# Editing a minibinder against glycolipid transfer protein

Target, glycolipid transfer protein: MALLAEHLLRPLPADKQIETGPFLEAVSHLPPFFDCLGSPVFTPIKADISGNITKIKAVYDTNPTKFRTLQNILEVEKEMYGAEWPKVGATLALMWLKRGLRFIQVFLQSICDGERDENHPNLIRVNATKAYEMALKKYHGWIVQKIFQAALYAAPYKSDFLKALSKGQNVTEEECLEKVRLFLVNYTATIDVIYEMYTRMNAELNYKV

Starting binder, 71 residues: MSPARQEAIRLTKLFIYFLKAGIISSKMLIAERMKNDGNPEHRREIKELRELLAIFQEQLPVLKQKLRELQ

Folding the sequences together gives this model.
Amino acid sequence: MALLAEHLLRPLPADKQIETGPFLEAVSHLPPFFDCLGSPVFTPIKADISGNITKIKAVYDTNPTKFRTLQNILEVEKEMYGAEWPKVGATLALMWLKRGLRFIQVFLQSICDGERDENHPNLIRVNATKAYEMALKKYHGWIVQKIFQAALYAAPYKSDFLKALSKGQNVTEEECLEKVRLFLVNYTATIDVIYEMYTRMNAELNYKV
Amino acid sequence: MSPARQEAIRLTKLFIYFLKAGIISSKMLIAERMKNDGNPEHRREIKELRELLAIFQEQLPVLKQKLRELQ
């Protein structure tokens, strides 16, 4: 299973409006990424991402025309929920989903860029730590941060992770990484637009869990 | 039930799930590393994992009580 290269996100359109249906379909293939990590400690993270996708999908399905783009979701829910917005609905679900997607993006990009701990070059802890610090840490209380520290010890060796990500394909590690680089082009651009949208619409919250 | 209380219940259940996964995984990781505890790196990691395990074991009943109070 070439998980990432078979499920490329669409290029951003000129107006940078991300269509909800195609976006949800594309990112729905990412939760199995956590199965490549080979430990039950990652199951709650997988469940959180899947749950947020499901919440957004449920809102979208009530009126696909009204919620055609991710920006439509925020605009409609802002009017619908008033003062409770943005800590409600699909707006809140996408707020957390984008952080999970950013974690995956930074993690994979760090690996593709060859970032490593020279004393432990076959570990992916440095890559996961960078991604956590950039995407999630500021939104996590001390208990959740300790859970992440334990999860680092459960991470597979980089070679085992890349083999699992390639799943049965006869490719070298560099060929696997090139497919990941291809995936990251539109993936990163899409996440950047989502983050920009949250800032522009004053929808970003900084509370810790 | 208010949306804020519903969210608190959801987050507390998620944290309990994370703590349980952390306990199981920490024990497994310690046991694995104990097979070669002459390795100084493994000894260091065992020490760190035991500290994390103790935190998780201490916090799990606290979160379970919090969930009971929310429900």

Nothing here is measured in a lab: the structures are predicted, and each effect is judged from the modelled interface.

1. The edit F18->L, in helix 1 of the binder, comes out ahead of the starting design in the prediction. Phenylalanine rests against target P44, I45 and I147. Leucine keeps P44 and I147 but gives up I45, and binder S25 loses touch with target V41. Lost contacts do not explain a gain, though a smaller aliphatic side chain may settle more easily into this hydrophobic patch. This variant becomes the working design.

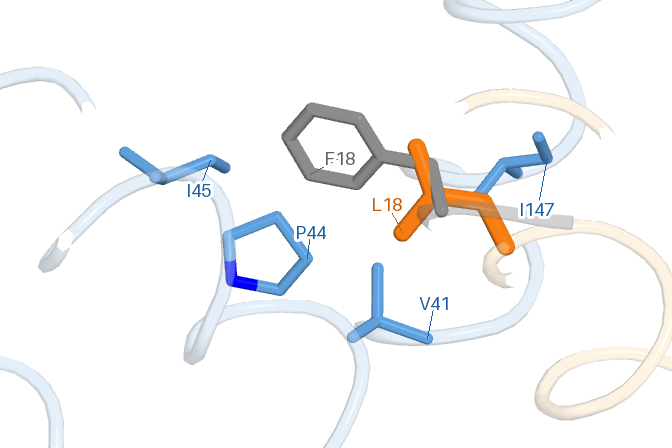
F18->L beside target V41, P44, I45 and I147, with the old side chain in gray, the new one in orange and target residues in blue. Throughout, dashed lines are the polar contacts of just the one model drawn; the discussion ignores those that don't recur across predictions.

2. With Q59->M, in helix 2, predicted affinity decreases sharply. Glutamine lies against target W142 and I143, whereas methionine meets I143 and K146, and binder I55 loses its own contact with target K146. The two side chains are similar in length, so the cost may come from replacing a polar amide with a hydrophobic end. The working design keeps Q59.

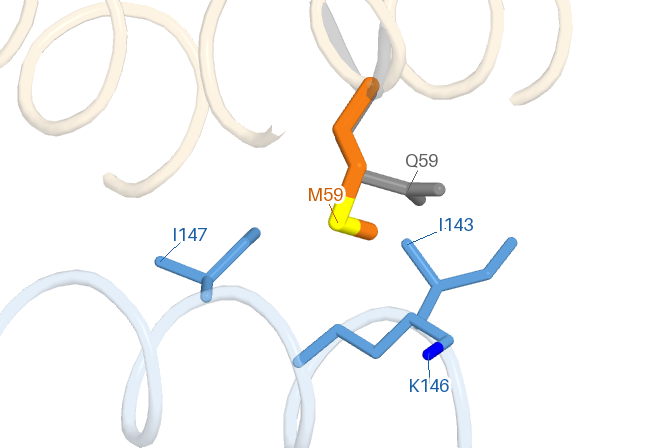
Q59->M near target I143, K146 and I147, with the old binder laid onto the new pose.

3. R33->P, in helix 1, comes out behind in the prediction. Arginine sits near target R125, another positive charge, and proline has no lasting contact with the target. Removing that pairing might seem helpful, but binder K35 now lies near R125 instead. Proline also lacks the backbone NH that a helix uses for hydrogen bonding, so it may distort this segment. R33 stays.

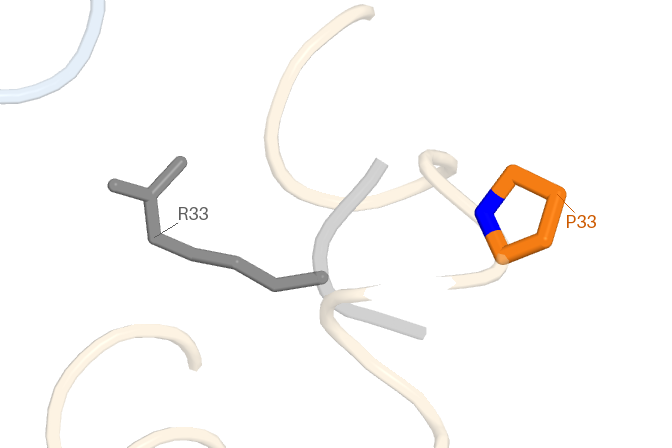
R33->P, with the old binder laid onto the new pose and no target residue close enough to draw.

4. E41->F, in helix 2, leaves predicted affinity about where it was. Glutamate both touches target H120 and hydrogen bonds to it, while phenylalanine can only lean against it. Either the hydrogen bond contributes little or the ring compensates for it. The working design retains E41.

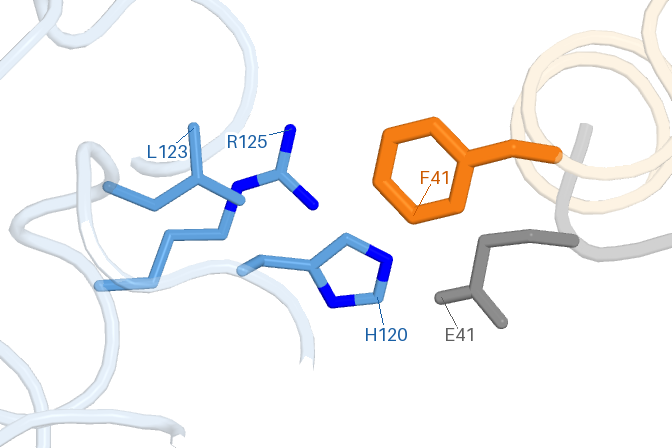
E41->F with target H120, L123 and R125.

5. Predicted affinity decreases with Q59->K. Lysine touches target W142 and I143, just as glutamine does, and binder R33 gains a contact with target Y153, so the contacts do not account for the decline. A positive charge may be unwelcome on a target helix that already carries K146. The edit is dropped.

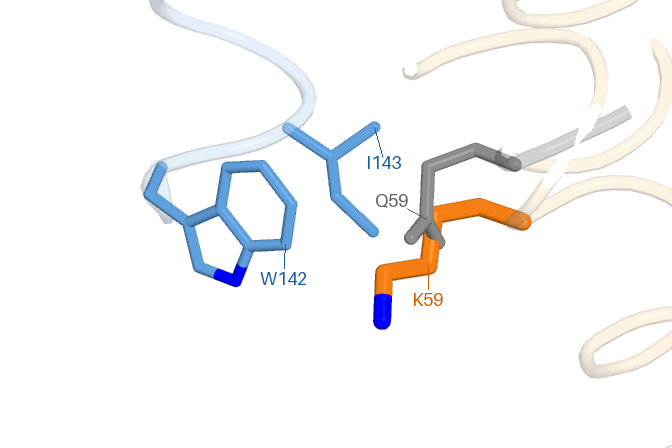
Q59->K with target W142 and I143.

6. The charge reversal E45->K, in helix 2, comes out far behind in the prediction. Both side chains lie against target Y153, but only glutamate forms a salt bridge with target R125. Elsewhere, binder S25 picks up target P40 and binder I55 loses target K146. The likeliest cause is the broken salt bridge, since lysine offers a positive charge where the target's arginine pairs with a negative one. E45 is kept.

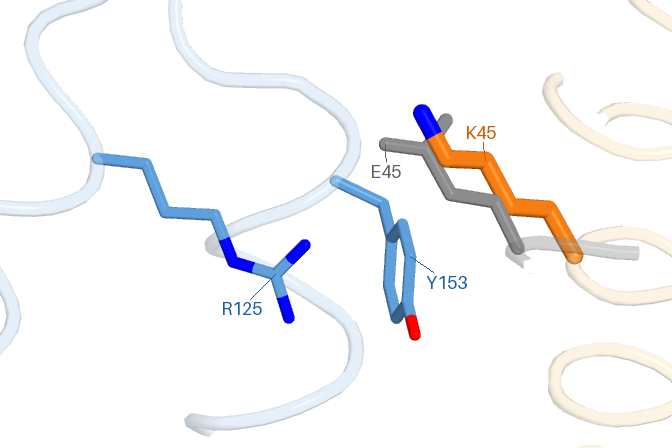
E45->K with target R125 and Y153.

7. With Y17->R, in helix 1, predicted affinity increases. Arginine rests on target P44 as tyrosine does, and the new contacts appear at neighbouring positions: binder L18 reaches target I45, while binder A21 and S25 both reach target P40. Exchanging a rigid ring for a flexible, water-friendly chain may let this stretch of helix sit more snugly. R17 joins L18 in the working design.

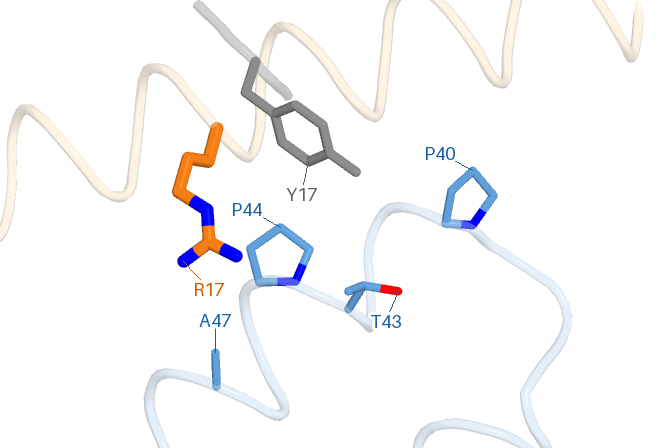
Y17->R with target P40, T43, P44 and A47.

8. R17->K comes out level with the working design in the prediction. Lysine preserves the contact with target P44. Both residues are long, flexible and positive, which suggests that these shared features matter more than arginine's particular end group. R17 remains.

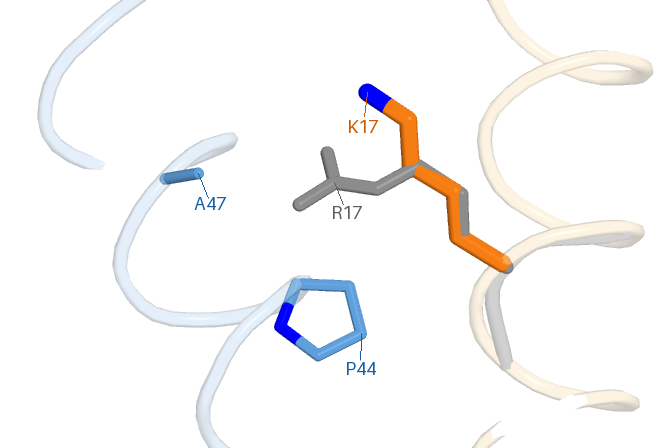
R17->K with target P44 and A47.

9. F56->L, in helix 2, brings a large decrease in predicted affinity. The phenylalanine ring spans target K146, I147 and A150, whereas leucine reaches only I147. A new contact between binder A21 and target P44 does not make up the difference. The same substitution helps at binder position 18, but here the breadth of the ring seems necessary to cover the target helix. The working design keeps F56.

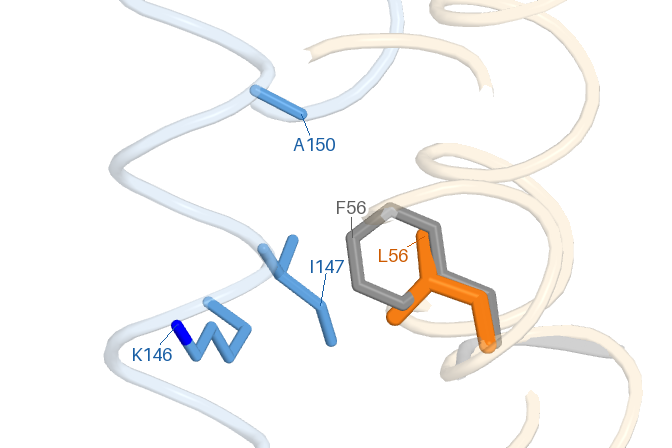
F56->L with target K146, I147 and A150.

10. The prediction is essentially unchanged by L29->M, in helix 1. Methionine lies against target Y153 and A154, as leucine does, and binder R33 adds a contact with that same tyrosine. One medium-sized hydrophobic side chain apparently stands in for the other. The edit is not carried forward.

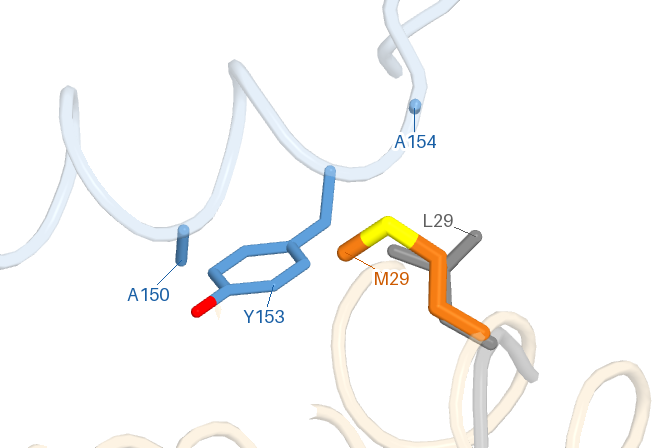
L29->M with target A150, Y153 and A154.

11. L11->M, earlier in helix 1, makes no appreciable difference to predicted affinity. Either side chain touches V209, the last residue of the target. This contact probably needs some hydrophobic surface without demanding an exact shape. L11 stays in place.

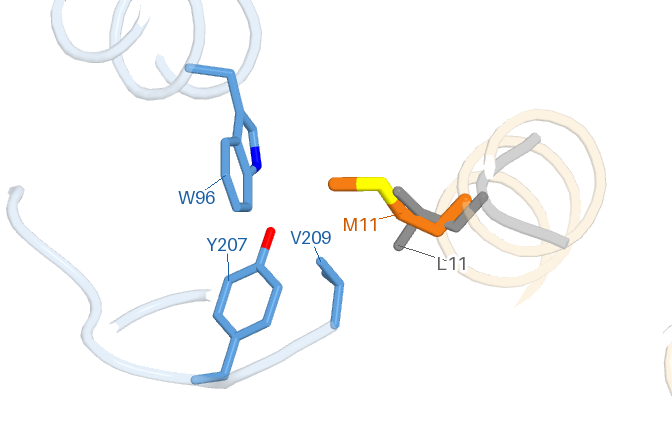
L11->M with target W96, Y207 and V209.

12. The variant with R17->V comes out behind in the prediction. Valine still touches target P44, so no lost contact explains the result. It is short, uncharged and branched next to the backbone, which suits a helix less well than arginine or lysine, and any of these differences could matter. The working design holds on to R17.

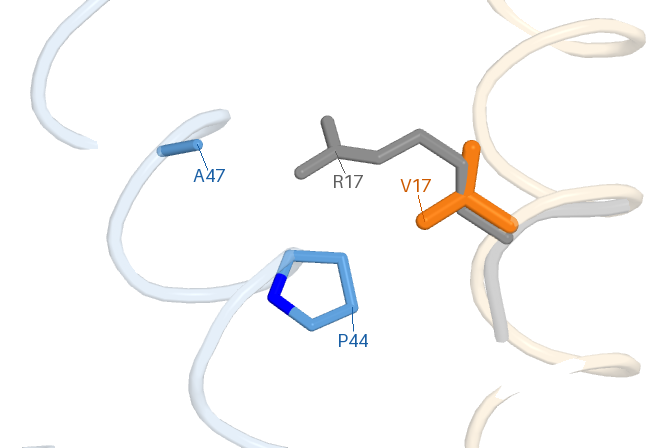
R17->V with target P44 and A47.

13. Q59->I decreases predicted affinity by a wide margin. Isoleucine has the same target partners as glutamine, W142 and I143, so the contacts alone give no reason. Taken with the methionine variant, the result suggests that this position prefers a polar end despite its hydrophobic neighbours, perhaps because it remains partly exposed to water. Q59 is retained.

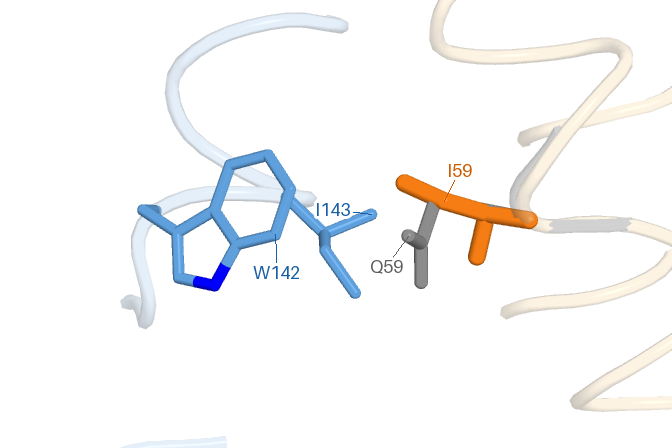
Q59->I with target W142 and I143.

14. L29->S comes out ahead in the prediction. Serine only grazes target Y153 and A154, where leucine sits against both, and the surrounding contacts rearrange. Binder A21 moves from target P40 to P44, binder I24 meets target P40, and binder S25 forms a hydrogen bond with target S39. Binder E48 stops resting against target Y153, though their hydrogen bond survives. Less bulk at position 29 may allow helix 1 to settle better around target S39 and P40. The working design takes on S29.

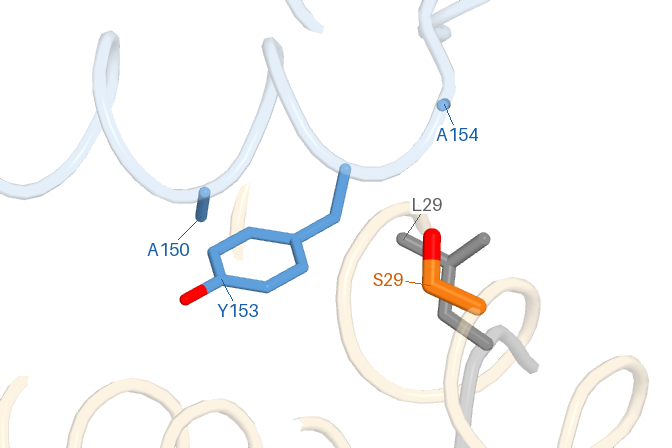
L29->S with target A150, Y153 and A154.

15. With S25->W, in helix 1, the variant comes out far behind in the prediction. Serine hydrogen bonds to target S39 and touches P40. Tryptophan also bonds to S39 and spreads over target S39, P40, V41 and A154, but binder I24 and M28 both lose their hold on target P40. The large ring probably wedges the helix away, gaining contacts at its neighbours' expense. S25 stays.

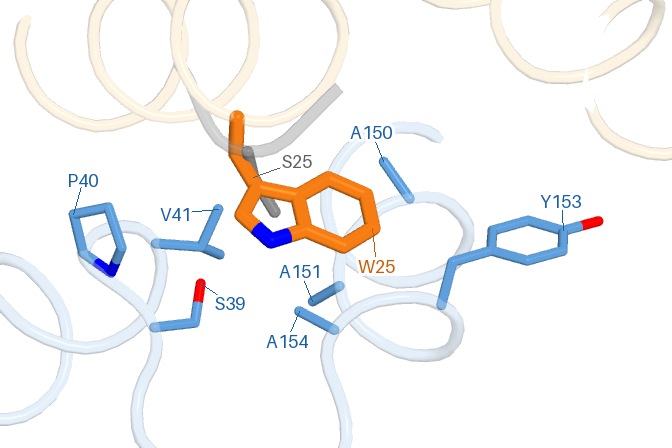
S25->W with target residues including S39, P40, V41 and A154.

16. Predicted affinity holds steady with E7->G, near the start of helix 1. Glutamate touches target L92, while glycine, with no side chain, makes no consistent contact. A charged residue against a hydrophobic loop residue is presumably worth little. The working design keeps E7.

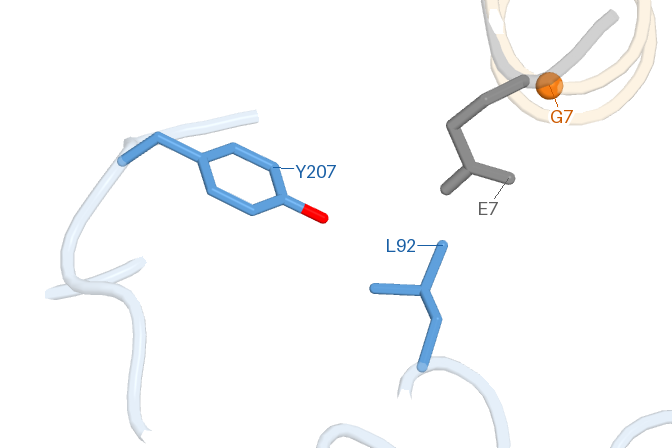
E7->G with target L92 and Y207.

17. E48->S, in helix 2, finishes about even in the prediction. Glutamate hydrogen bonds to target Y153, which the shorter serine scarcely reaches, and binder A21 gains a contact with target P40. As at binder position 41, the hydrogen bond appears dispensable, although the new contact may offset its loss. The edit is not adopted.

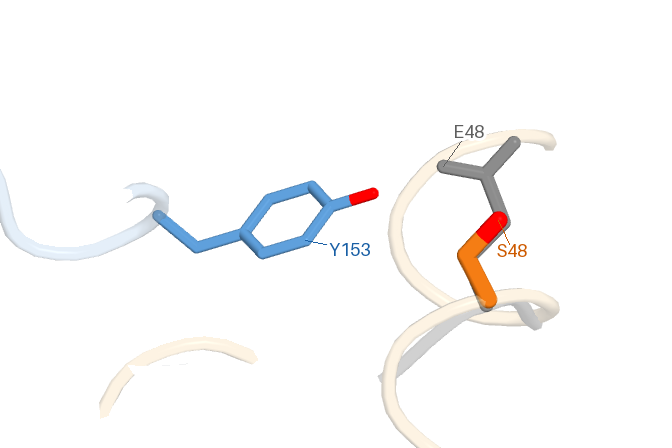
E48->S with target Y153.

18. Q59->E has no clear effect on predicted affinity. Glutamate keeps the contact with target I143 and loses the one with W142, so losing W142 is unlikely to explain the methionine result by itself. Glutamate closely matches glutamine in shape and is also polar, which may be why it is tolerated where methionine, isoleucine and lysine are not. Q59 remains.

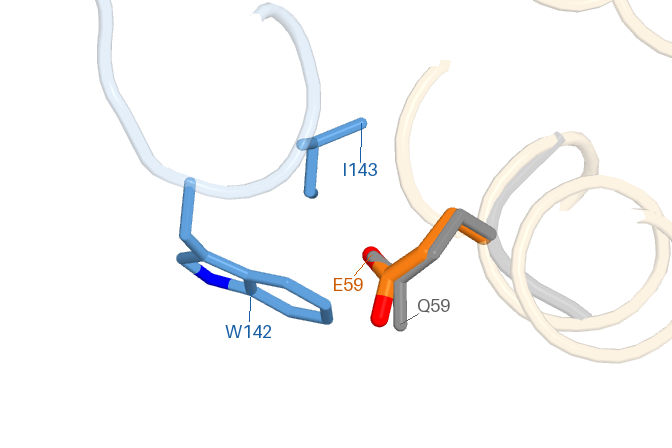
Q59->E with target W142 and I143.

The best design overall is variant 14, which carries F18->L, Y17->R and L29->S. It comes out far ahead of the starting design in the prediction, and its interface is modelled with confidence.

Final binder: MSPARQEAIRLTKLFIRLLKAGIISSKMSIAERMKNDGNPEHRREIKELRELLAIFQEQLPVLKQKLRELQ

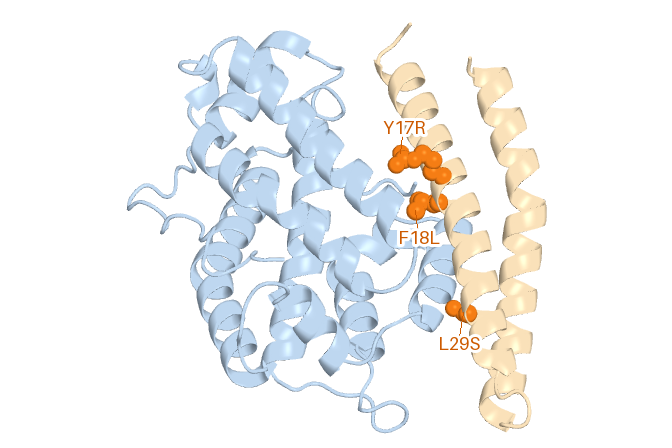
The final complex, with the target in pale blue, the binder in pale orange and the side chains that differ from the start as orange spheres.

The predictions favor a binder that covers the target's hydrophobic surface with two helices and keeps one well-placed charge pair. On binder helix 2, the clearest requirements are a broad ring at position 56, across target K146, I147 and A150, and a negative charge at 45, facing target R125. Binder position 59, beside target W142 and I143, does best with glutamine or glutamate. Binder L49, L52 and I55 complete this face, though no variant tests them.

On binder helix 1, the predictions favor fit over bulk: leucine at 18 against target P44, I45 and I147, a long positive side chain at 17 over target P44, and small serines at 25 and 29, which seem to let the helix lie close to target S39 and P40. Leucine and methionine serve equally at binder position 11, and positions 7, 41 and 48 each tolerate the one replacement tried.

The choices to avoid in the binder are lysine at 45, a smaller side chain such as leucine at 56, a hydrophobic residue at 59 and a bulky ring at 25, all of which carry large predicted costs. Lysine at 59, valine at 17 and proline at 33 are also disfavored. Because an edit can gain contacts of its own while its neighbours lose theirs, each side chain is best judged by how the whole helix sits on the target.